Engineer: The target is a putative zinc ribbon domain-containing protein: MIFMENFENQKFCQSCAMPMTEELYGTNADGSKNDEYCIYCFKDGEFTSDMTMEEMMNFCIEKMVEVHPEMDKEEASKMMNEVFPMLKRWAKD

The starting nanobody, numbered sequentially along its chain, is: QLQLVESGGGLVQAGGSMRLSCAASRNIVPYAVGWHRQAPGKQRELVAKISVFLIYYADSVKGRFTISRDNTKNTVYLQMNSLKVEDTAVYYCAAIDFYTLPEYWGQGTQVTVSS

Backbone model:
């Protein structure tokens, strides 16, 4: 388990949980960068899909295990179920 | 492009310790960064990987190797203790975006453990 104290300045996509570099920031309607959502999730001021939280989370779990074959799918699912409800796109205020 | 440069390899006696460093040209926090090794005649294998979500160790190194990250130096370390002759390999640092390719690889650093 990673100690998360040093991630204060790291931006995470509030739709898919991806940690972002500036080149991966999404775009607002006026063309400026959005540092809350990645380019895969948010473009031209709109979300790129209307997936539910569960659909997006399942998509991200499948992608994660594809890219990280050493990762157990059940562990990835458990982690994502803890993270996704906290993301701005999905959170119930 | 992300550039990775490994250092810290060399010759060490069995039972000894060594620390490898992987210096990145920019912020590594968004990447999953792993150490892989390849012994002569064998396939390259993942030894340890660190990301914002998890740390992984291969069974062969658990309890002996520790991966860590210094975000202020954009550097990932592999501390190798209780080294065995079987740990002899070229060690490579690799980084990938968490959900996407491509991969970025260093050139490798030789670790040789003598009996």
């Amino acid at each position: 388990m990673i100690f998360m104290e040093n991630f204060e300045n790291q931006k995470f996509c509030q739709s898919c949980a991806m940690p972002m570099t500036e080149e991966l920031y999404g775009t607002n309607a006026d063309g400026s960068k959005n540092d809350e959502y990645c380019i895969y999730c948010f473009k031209d001021g709109e979300f790129t899909s209307d997936m539910t939280m569960e659909e997006m989370m399942n998509f991200c779990i499948e992608k994660m295990v594809e890219v990280h074959p050493e990762m157990d799918k059940e562990e990835a699912s458990k982690m994502m179920n803890e993270v996704f409800p906290m993301l701005k796109r999905w959170a119930k205020d | 492009q992300l550039q990775l440069v490994e250092s810290g390899g060399g010759l060490v006696q069995a039972g000894g310790s060594m620390r490898l460093s992987c210096a990145a040209s920019r912020n590594i926090v968004p990447y999953a960064v792993g150490w892989h090794r390849q012994a002569p005649g064998k396939q390259r294998e993942l030894v340890a990987k660190i990301s914002v979500f998890l740390i992984y160790y291969a069974d062969s190194v658990k309890g002996r190797f520790t991966i860590s990250r210094d975000n202020t130096k954009n550097t990932v370390y592999l501390q190798m203790n209780s080294l065995k002759v079987e740990d002899t390999a070229v060690y490579y640092c690799a980084a990938i975006d968490f959900y996407t390719l491509p991969e970025y690889w260093g050139q490798g650093t030789q670790v040789t453990v003598s009996s």

Analyst: Every structure and binding outcome here is computed, not measured.

Engineer: Suppose the binder has tryptophan in place of Ile55 and threonine in place of Phe98. Is that an upgrade?

Analyst: No, a predicted downgrade. Ile55 in CDR2 has no steady contact, but Phe98 in CDR3 rests against target Pro19, Met64 and His68. The candidate has no reliable pose. Losing that ring may be the cost, though the substitutions cannot be separated.

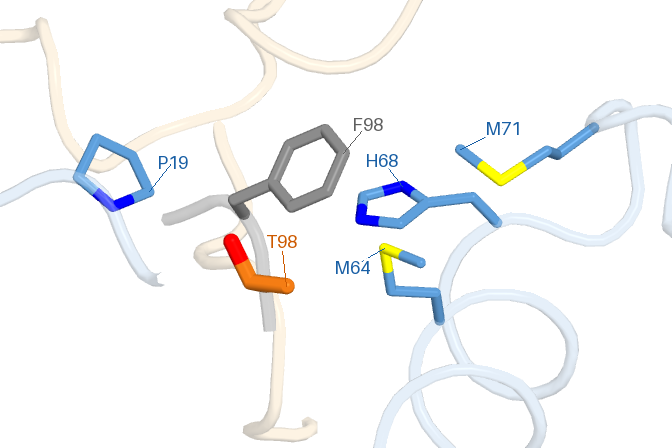
Threonine (orange) in place of binder Phe98 (gray), with target Pro19, Met64, His68 and Met71 in blue. Throughout, dashed lines are the polar contacts of just the one model drawn; the text counts only contacts that most of the models share.

Engineer: How does valine in place of Ala32 affect the bound state?

Analyst: It is predicted to be destabilised. This CDR1 alanine only grazes target His68, and the valine candidate cannot be placed confidently. There may be too little room for a branched side chain.

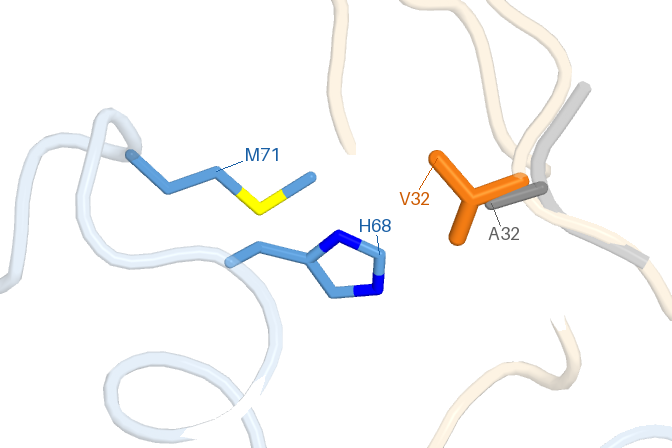
Valine in place of Ala32, with target His68 and Met71.

Engineer: Is binding enhanced by lysine in place of Pro30 and tyrosine in place of Phe53?

Analyst: No, predicted binding is essentially unaltered. The pose shifts, and Lys30 meets target Leu24 instead of Gln10, Pro19, Met20 and Thr21. Tyr53 keeps target Pro19 and Met79, adds Phe3 and Met64, and hydrogen-bonds to the Ala17 backbone. Gains and losses may cancel, and the starting design remains the template.

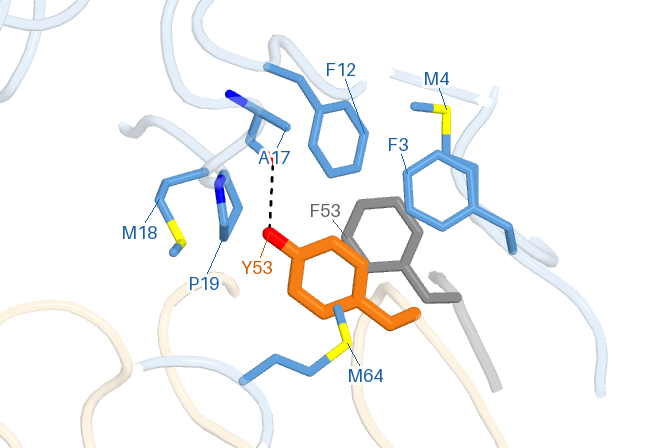
Tyrosine in place of Phe53, with target residues including Phe3, Ala17, Pro19 and Met64.

Engineer: Should I prioritize arginine in place of Tyr56?

Analyst: No, predicted binding falls. Tyr56 in CDR2 lies against target Glu70. Arginine could in principle pair with that acid, but no dependable pose emerges, so the aromatic surface may matter more than an added charge.

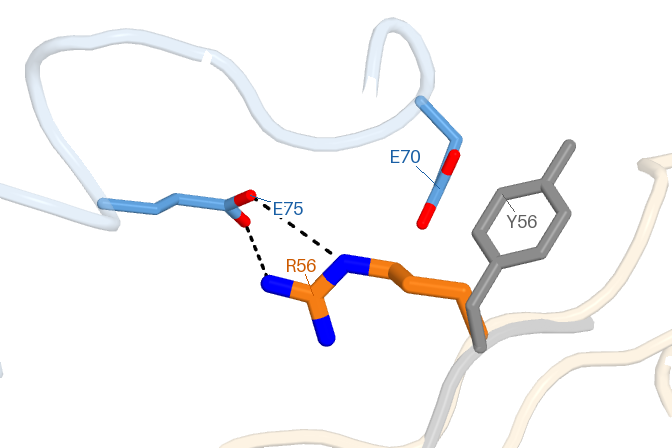
Arginine in place of Tyr56, with target Glu70 and Glu75.

Engineer: Is binding lower or higher with methionine in place of Phe53 and tryptophan in place of Tyr99?

Analyst: Lower, in the prediction. Phe53 touches target Ala17, Pro19 and Met79, while Tyr99 in CDR3 sits among target Met18, Cys60, Lys63 and Met64 and hydrogen-bonds to the Cys16 backbone. Either substitution could spoil a close fit, but the new pose is too uncertain to tell.

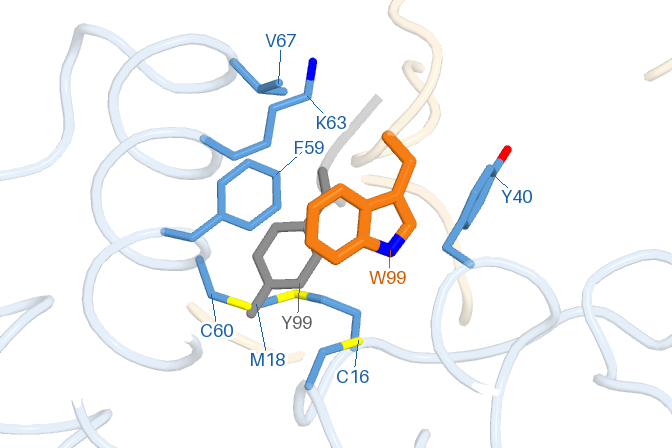
Tryptophan in place of Tyr99, with target residues including Cys16, Met18, Cys60 and Lys63.

Engineer: Would valine in place of Ser51 and leucine in place of Tyr56 be an upgrade?

Analyst: No, a computed downgrade, with no trustworthy pose. Ser51 in CDR2 only brushes target Ile2, and the ring beside target Glu70 is removed again. That fits a preference for tyrosine at 56, though valine may share the blame.

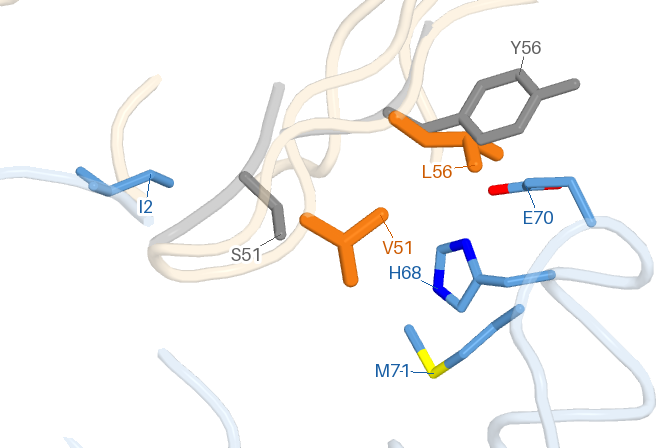
Valine in place of Ser51 and leucine in place of Tyr56, overlaid on the template's pose, with target Ile2, His68, Glu70 and Met71.

Engineer: How would you characterise the bound state with aspartate in place of Ser51 and valine in place of Ile55?

Analyst: Greatly stabilised, as modelled, so this becomes the template. Asp51 hydrogen-bonds to target His68, a good partner for a carboxylate, and Val55 forms a backbone-to-backbone bond with target Ile2. The pose shifts: CDR1 gains contact with target Thr21 and Leu24, while binder Arg26 loses its salt bridge to target Glu23. This candidate alone cannot divide the credit.

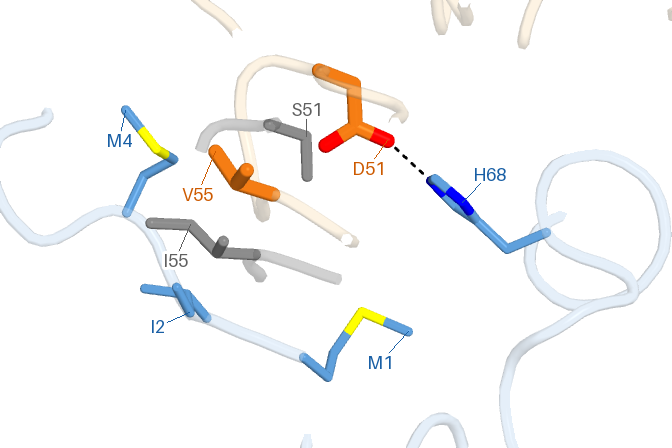
Aspartate in place of Ser51 and valine in place of Ile55, with target Met1, Ile2, Met4 and His68.

Engineer: Does serine in place of Val52 enhance binding?

Analyst: Yes, predicted binding is enhanced, and serine joins the template. At this CDR2 position, valine touches target Gln10, Phe12 and Pro19. Serine keeps Phe12 and Pro19, and binder Val55 loses its backbone bond. These contacts do not explain the gain, though a small polar group may sit more comfortably near the glutamine.

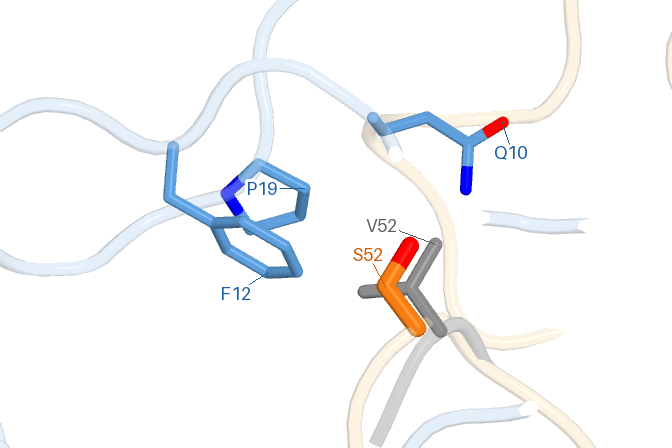
Serine in place of Val52, with target Gln10, Phe12 and Pro19.

Engineer: Should histidine in place of Val29, with valine in place of Ile96, be a priority?

Analyst: No, expected binding falls sharply. Val29 in CDR1 touches target Pro19 and Thr21; histidine leaves Thr21, reaches Gln10, Phe12 and Met20, and bonds to the Lys11 backbone. Position 96 in CDR3 keeps target Val67. The contacts do not account for the drop or show which substitution causes it.

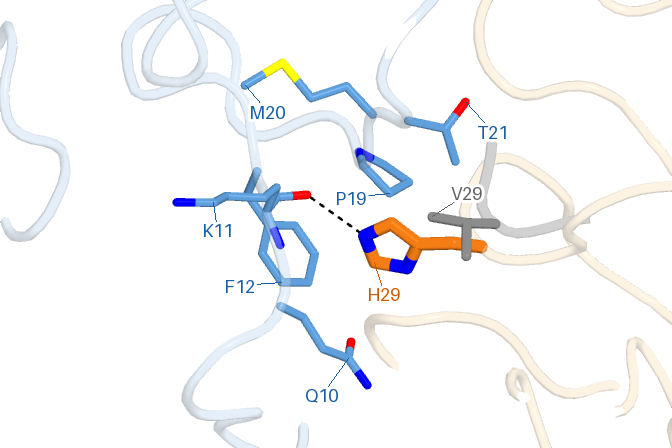
Histidine in place of Val29, with target Gln10, Lys11, Phe12, Pro19, Met20 and Thr21.

Engineer: Is binding lower or higher with serine back in place of Asp51?

Analyst: Far lower, by prediction. The carboxylate that bonds to target His68 is gone, and the binder has no convincing placement. This isolates position 51 and suggests that aspartate contributes much of the earlier paired gain.

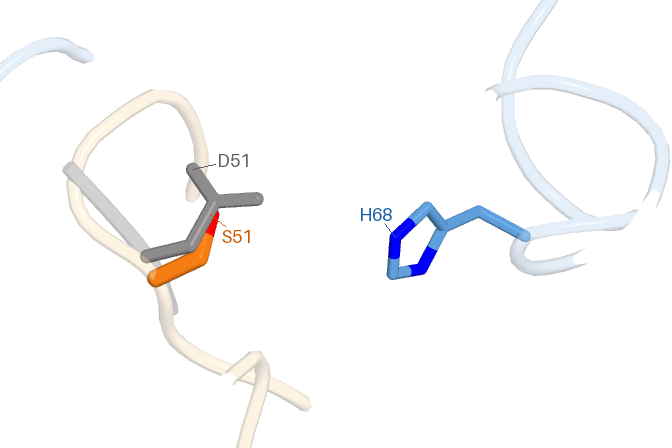
Serine in place of Asp51, with target His68.

Engineer: Suppose I use asparagine in place of Pro30 and glutamine in place of Lys49. An upgrade?

Analyst: No, a predicted downgrade. Asn30 still touches target Leu24. Gln49 in CDR2 keeps the bond to the target's Val67 backbone but loses contact with His68 and the salt bridge to Glu70. Binder Leu46 also leaves that glutamate. The missing charge is a plausible cause, though it is not isolated.

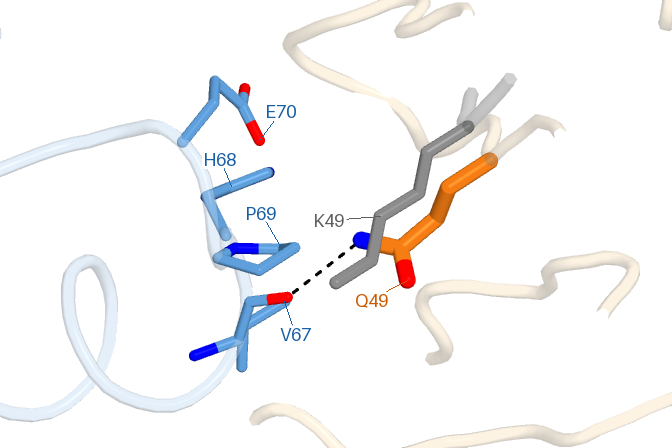
Glutamine in place of Lys49, with target Val67, His68, Pro69 and Glu70.

Engineer: What happens to the bound state with leucine in place of Ile96 and asparagine in place of Thr100?

Analyst: It is strongly destabilised in the prediction. In CDR3, Ile96 leans on target Val67, and Thr100 skims target Tyr40. Both substitutions remove beta branching, which might alter the loop's shape, but there is no reliable pose to support that.

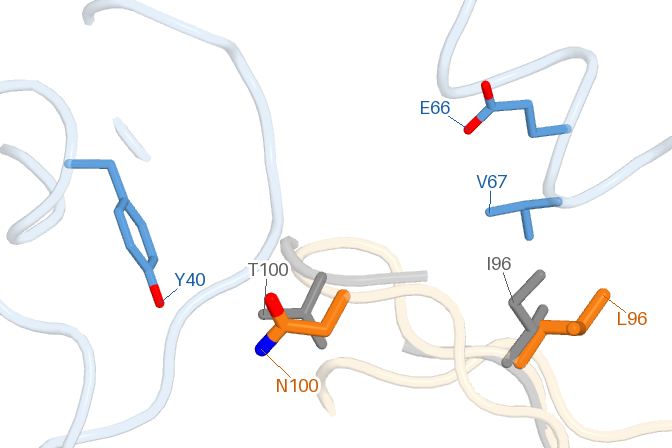
Leucine in place of Ile96 and asparagine in place of Thr100, with target Tyr40, Glu66 and Val67.

Engineer: Is binding enhanced by alanine in place of Pro102?

Analyst: Yes, computed binding is enhanced, and this is the new template. Neither residue at this CDR3 position steadily touches the target, so contacts offer no explanation. Removing proline's backbone constraint may help the loop settle.

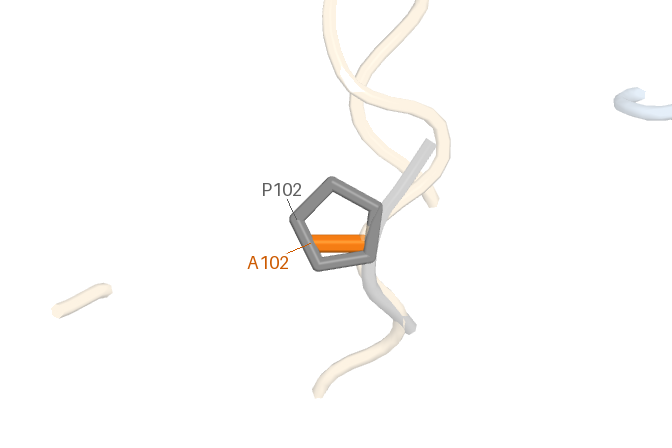
Alanine in place of Pro102, with no target residue near enough to draw.

Engineer: Should I prioritize phenylalanine in place of Tyr99?

Analyst: No, predicted binding drops steeply. In this template, the tyrosine hydrogen-bonds to the backbone of target Met18 and Pro19. Phenylalanine still lies against target Met18, Leu24 and Tyr40, but lacks the hydroxyl for those bonds. Binder Ser52 and Arg69 also lose the bonds they now make to target Gln10. The hydroxyl appears to anchor the loop.

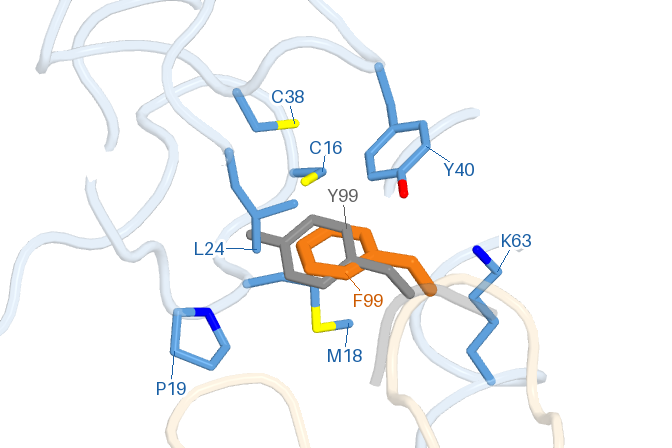
Phenylalanine in place of Tyr99, with target residues including Met18, Pro19, Leu24 and Tyr40.

Engineer: Is binding lower or higher with methionine in place of Ile96?

Analyst: Neither; it is predicted to be essentially the same. Both hydrophobic side chains rest on target Val67, so beta branching at 96 seems dispensable. The template keeps isoleucine.

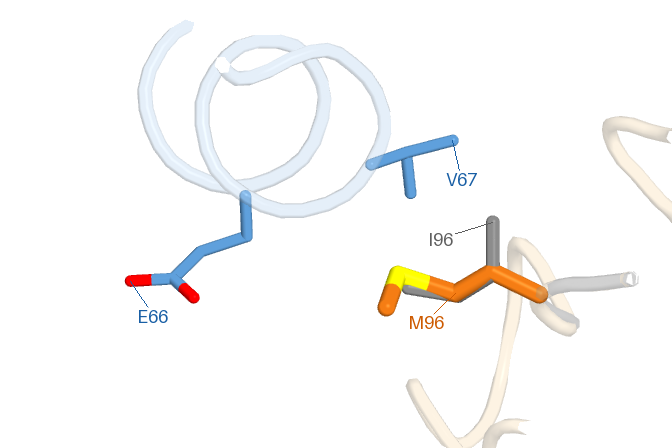
Methionine in place of Ile96, with target Glu66 and Val67.

Engineer: Would serine in place of Ala32 be an upgrade?

Analyst: No, more of a wash in the prediction, so alanine stays. Both residues hardly reach target Val67 and His68, although binder Phe53 loses a backbone bond to target Met4. Taken with the valine candidate, this suggests that the position needs something small.

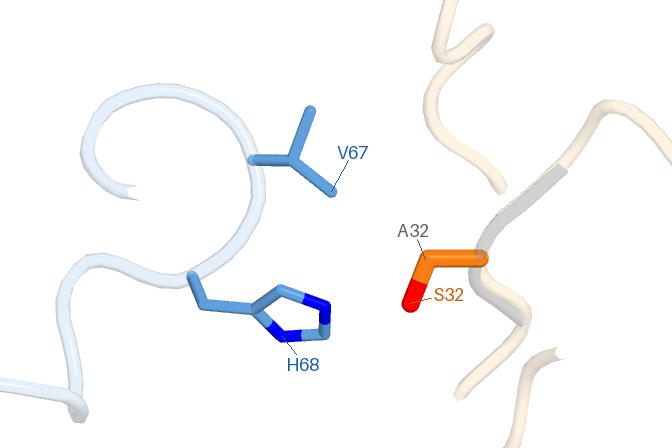
Serine in place of Ala32, with target Val67 and His68.

Engineer: How do glutamine in place of Arg26 and leucine in place of Ser52 affect the bound state?

Analyst: It is predicted to be heavily destabilised, with no clear pose. Arg26 in CDR1 only grazes target Glu23, whereas Ser52 bonds to target Gln10 beside Phe12 and Pro19. Leucine's side chain cannot make that bond and may crowd the site, making it the likelier, though unproven, cause.

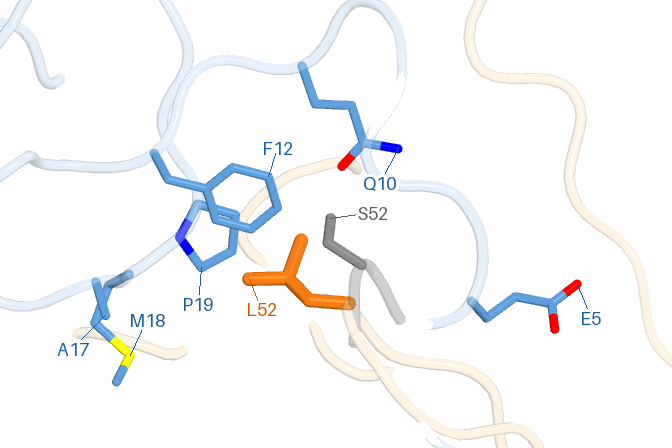
Leucine in place of Ser52, overlaid on the template's pose, with target residues including Gln10, Phe12 and Pro19.

Engineer: Does valine in place of Phe53 deserve priority?

Analyst: No, modelled binding falls. The ring spans target Phe12, Pro19, Met64 and Met79. Valine touches only target Met4 and Phe12, and its backbone bond moves from Met4 to Glu5. It seems too short to fill this hydrophobic patch.

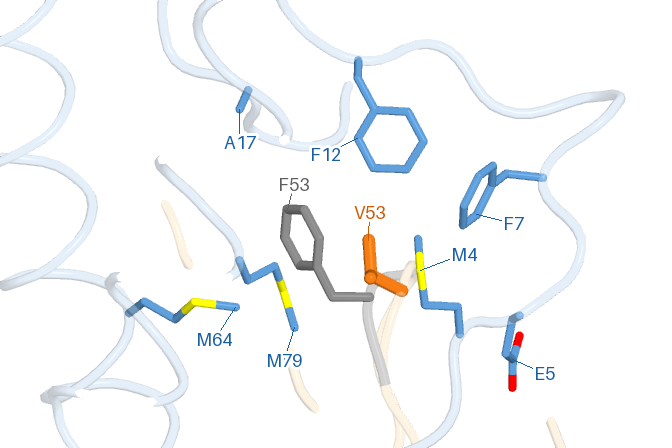
Valine in place of Phe53, with target residues including Met4, Glu5, Phe12, Met64 and Met79.

Engineer: Is binding higher or lower with tryptophan in place of Pro30?

Analyst: Much lower, as predicted. Tryptophan keeps proline's contacts with target Thr21 and Leu24 and adds Pro19 and Glu23, while binder Arg26 regains its salt bridge. However, binder Val29 and Phe98 both lose target Pro19, so the bulky ring may displace better-fitting neighbours.

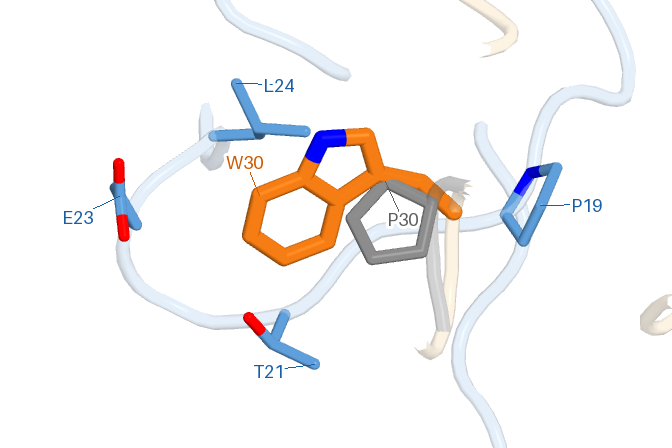
Tryptophan in place of Pro30, with target Pro19, Thr21, Glu23 and Leu24.

Engineer: Which design comes out best?

Analyst: The template carrying Asp51, Ser52, Val55 and Ala102, which has a confidently modelled interface and is predicted to bind far better than the start.

Its sequence is: QLQLVESGGGLVQAGGSMRLSCAASRNIVPYAVGWHRQAPGKQRELVAKIDSFLVYYADSVKGRFTISRDNTKNTVYLQMNSLKVEDTAVYYCAAIDFYTLAEYWGQGTQVTVSS

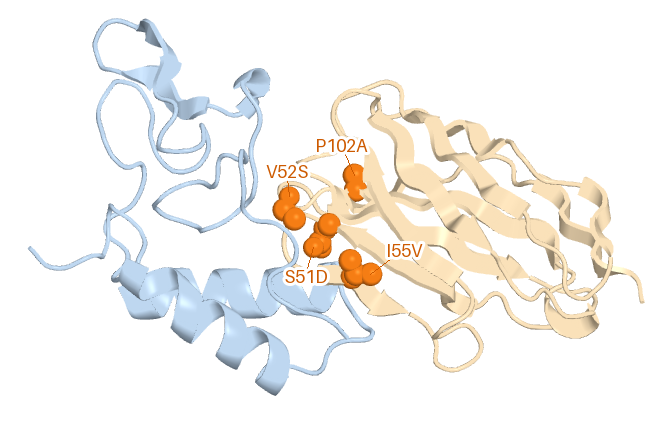
The final complex, with the target pale blue, the binder pale orange and the substituted side chains as orange spheres.

Engineer: What does this target want from a binder?

Analyst: The predictions favor aromatic rings on its methionine-rich surface, supported by well-placed polar groups. Binder Phe53 and Phe98 cover target Pro19 and Met64, and binder Tyr99 offers its hydroxyl to the target backbone at Met18 and Pro19. They also favor aspartate at 51 for target His68, a small polar residue at 52 near target Gln10, and probably lysine at 49 and tyrosine at 56 for target Glu70.

Elsewhere on the binder, alanine or serine suits 32, isoleucine or methionine suits 96, and alanine is preferred to proline at 102. The predictions argue against tryptophan at 30, valine at 32 or 53, arginine at 56, and removing the Asp51 carboxylate or Tyr99 hydroxyl. Extra contacts from a larger side chain do not by themselves mean better predicted binding.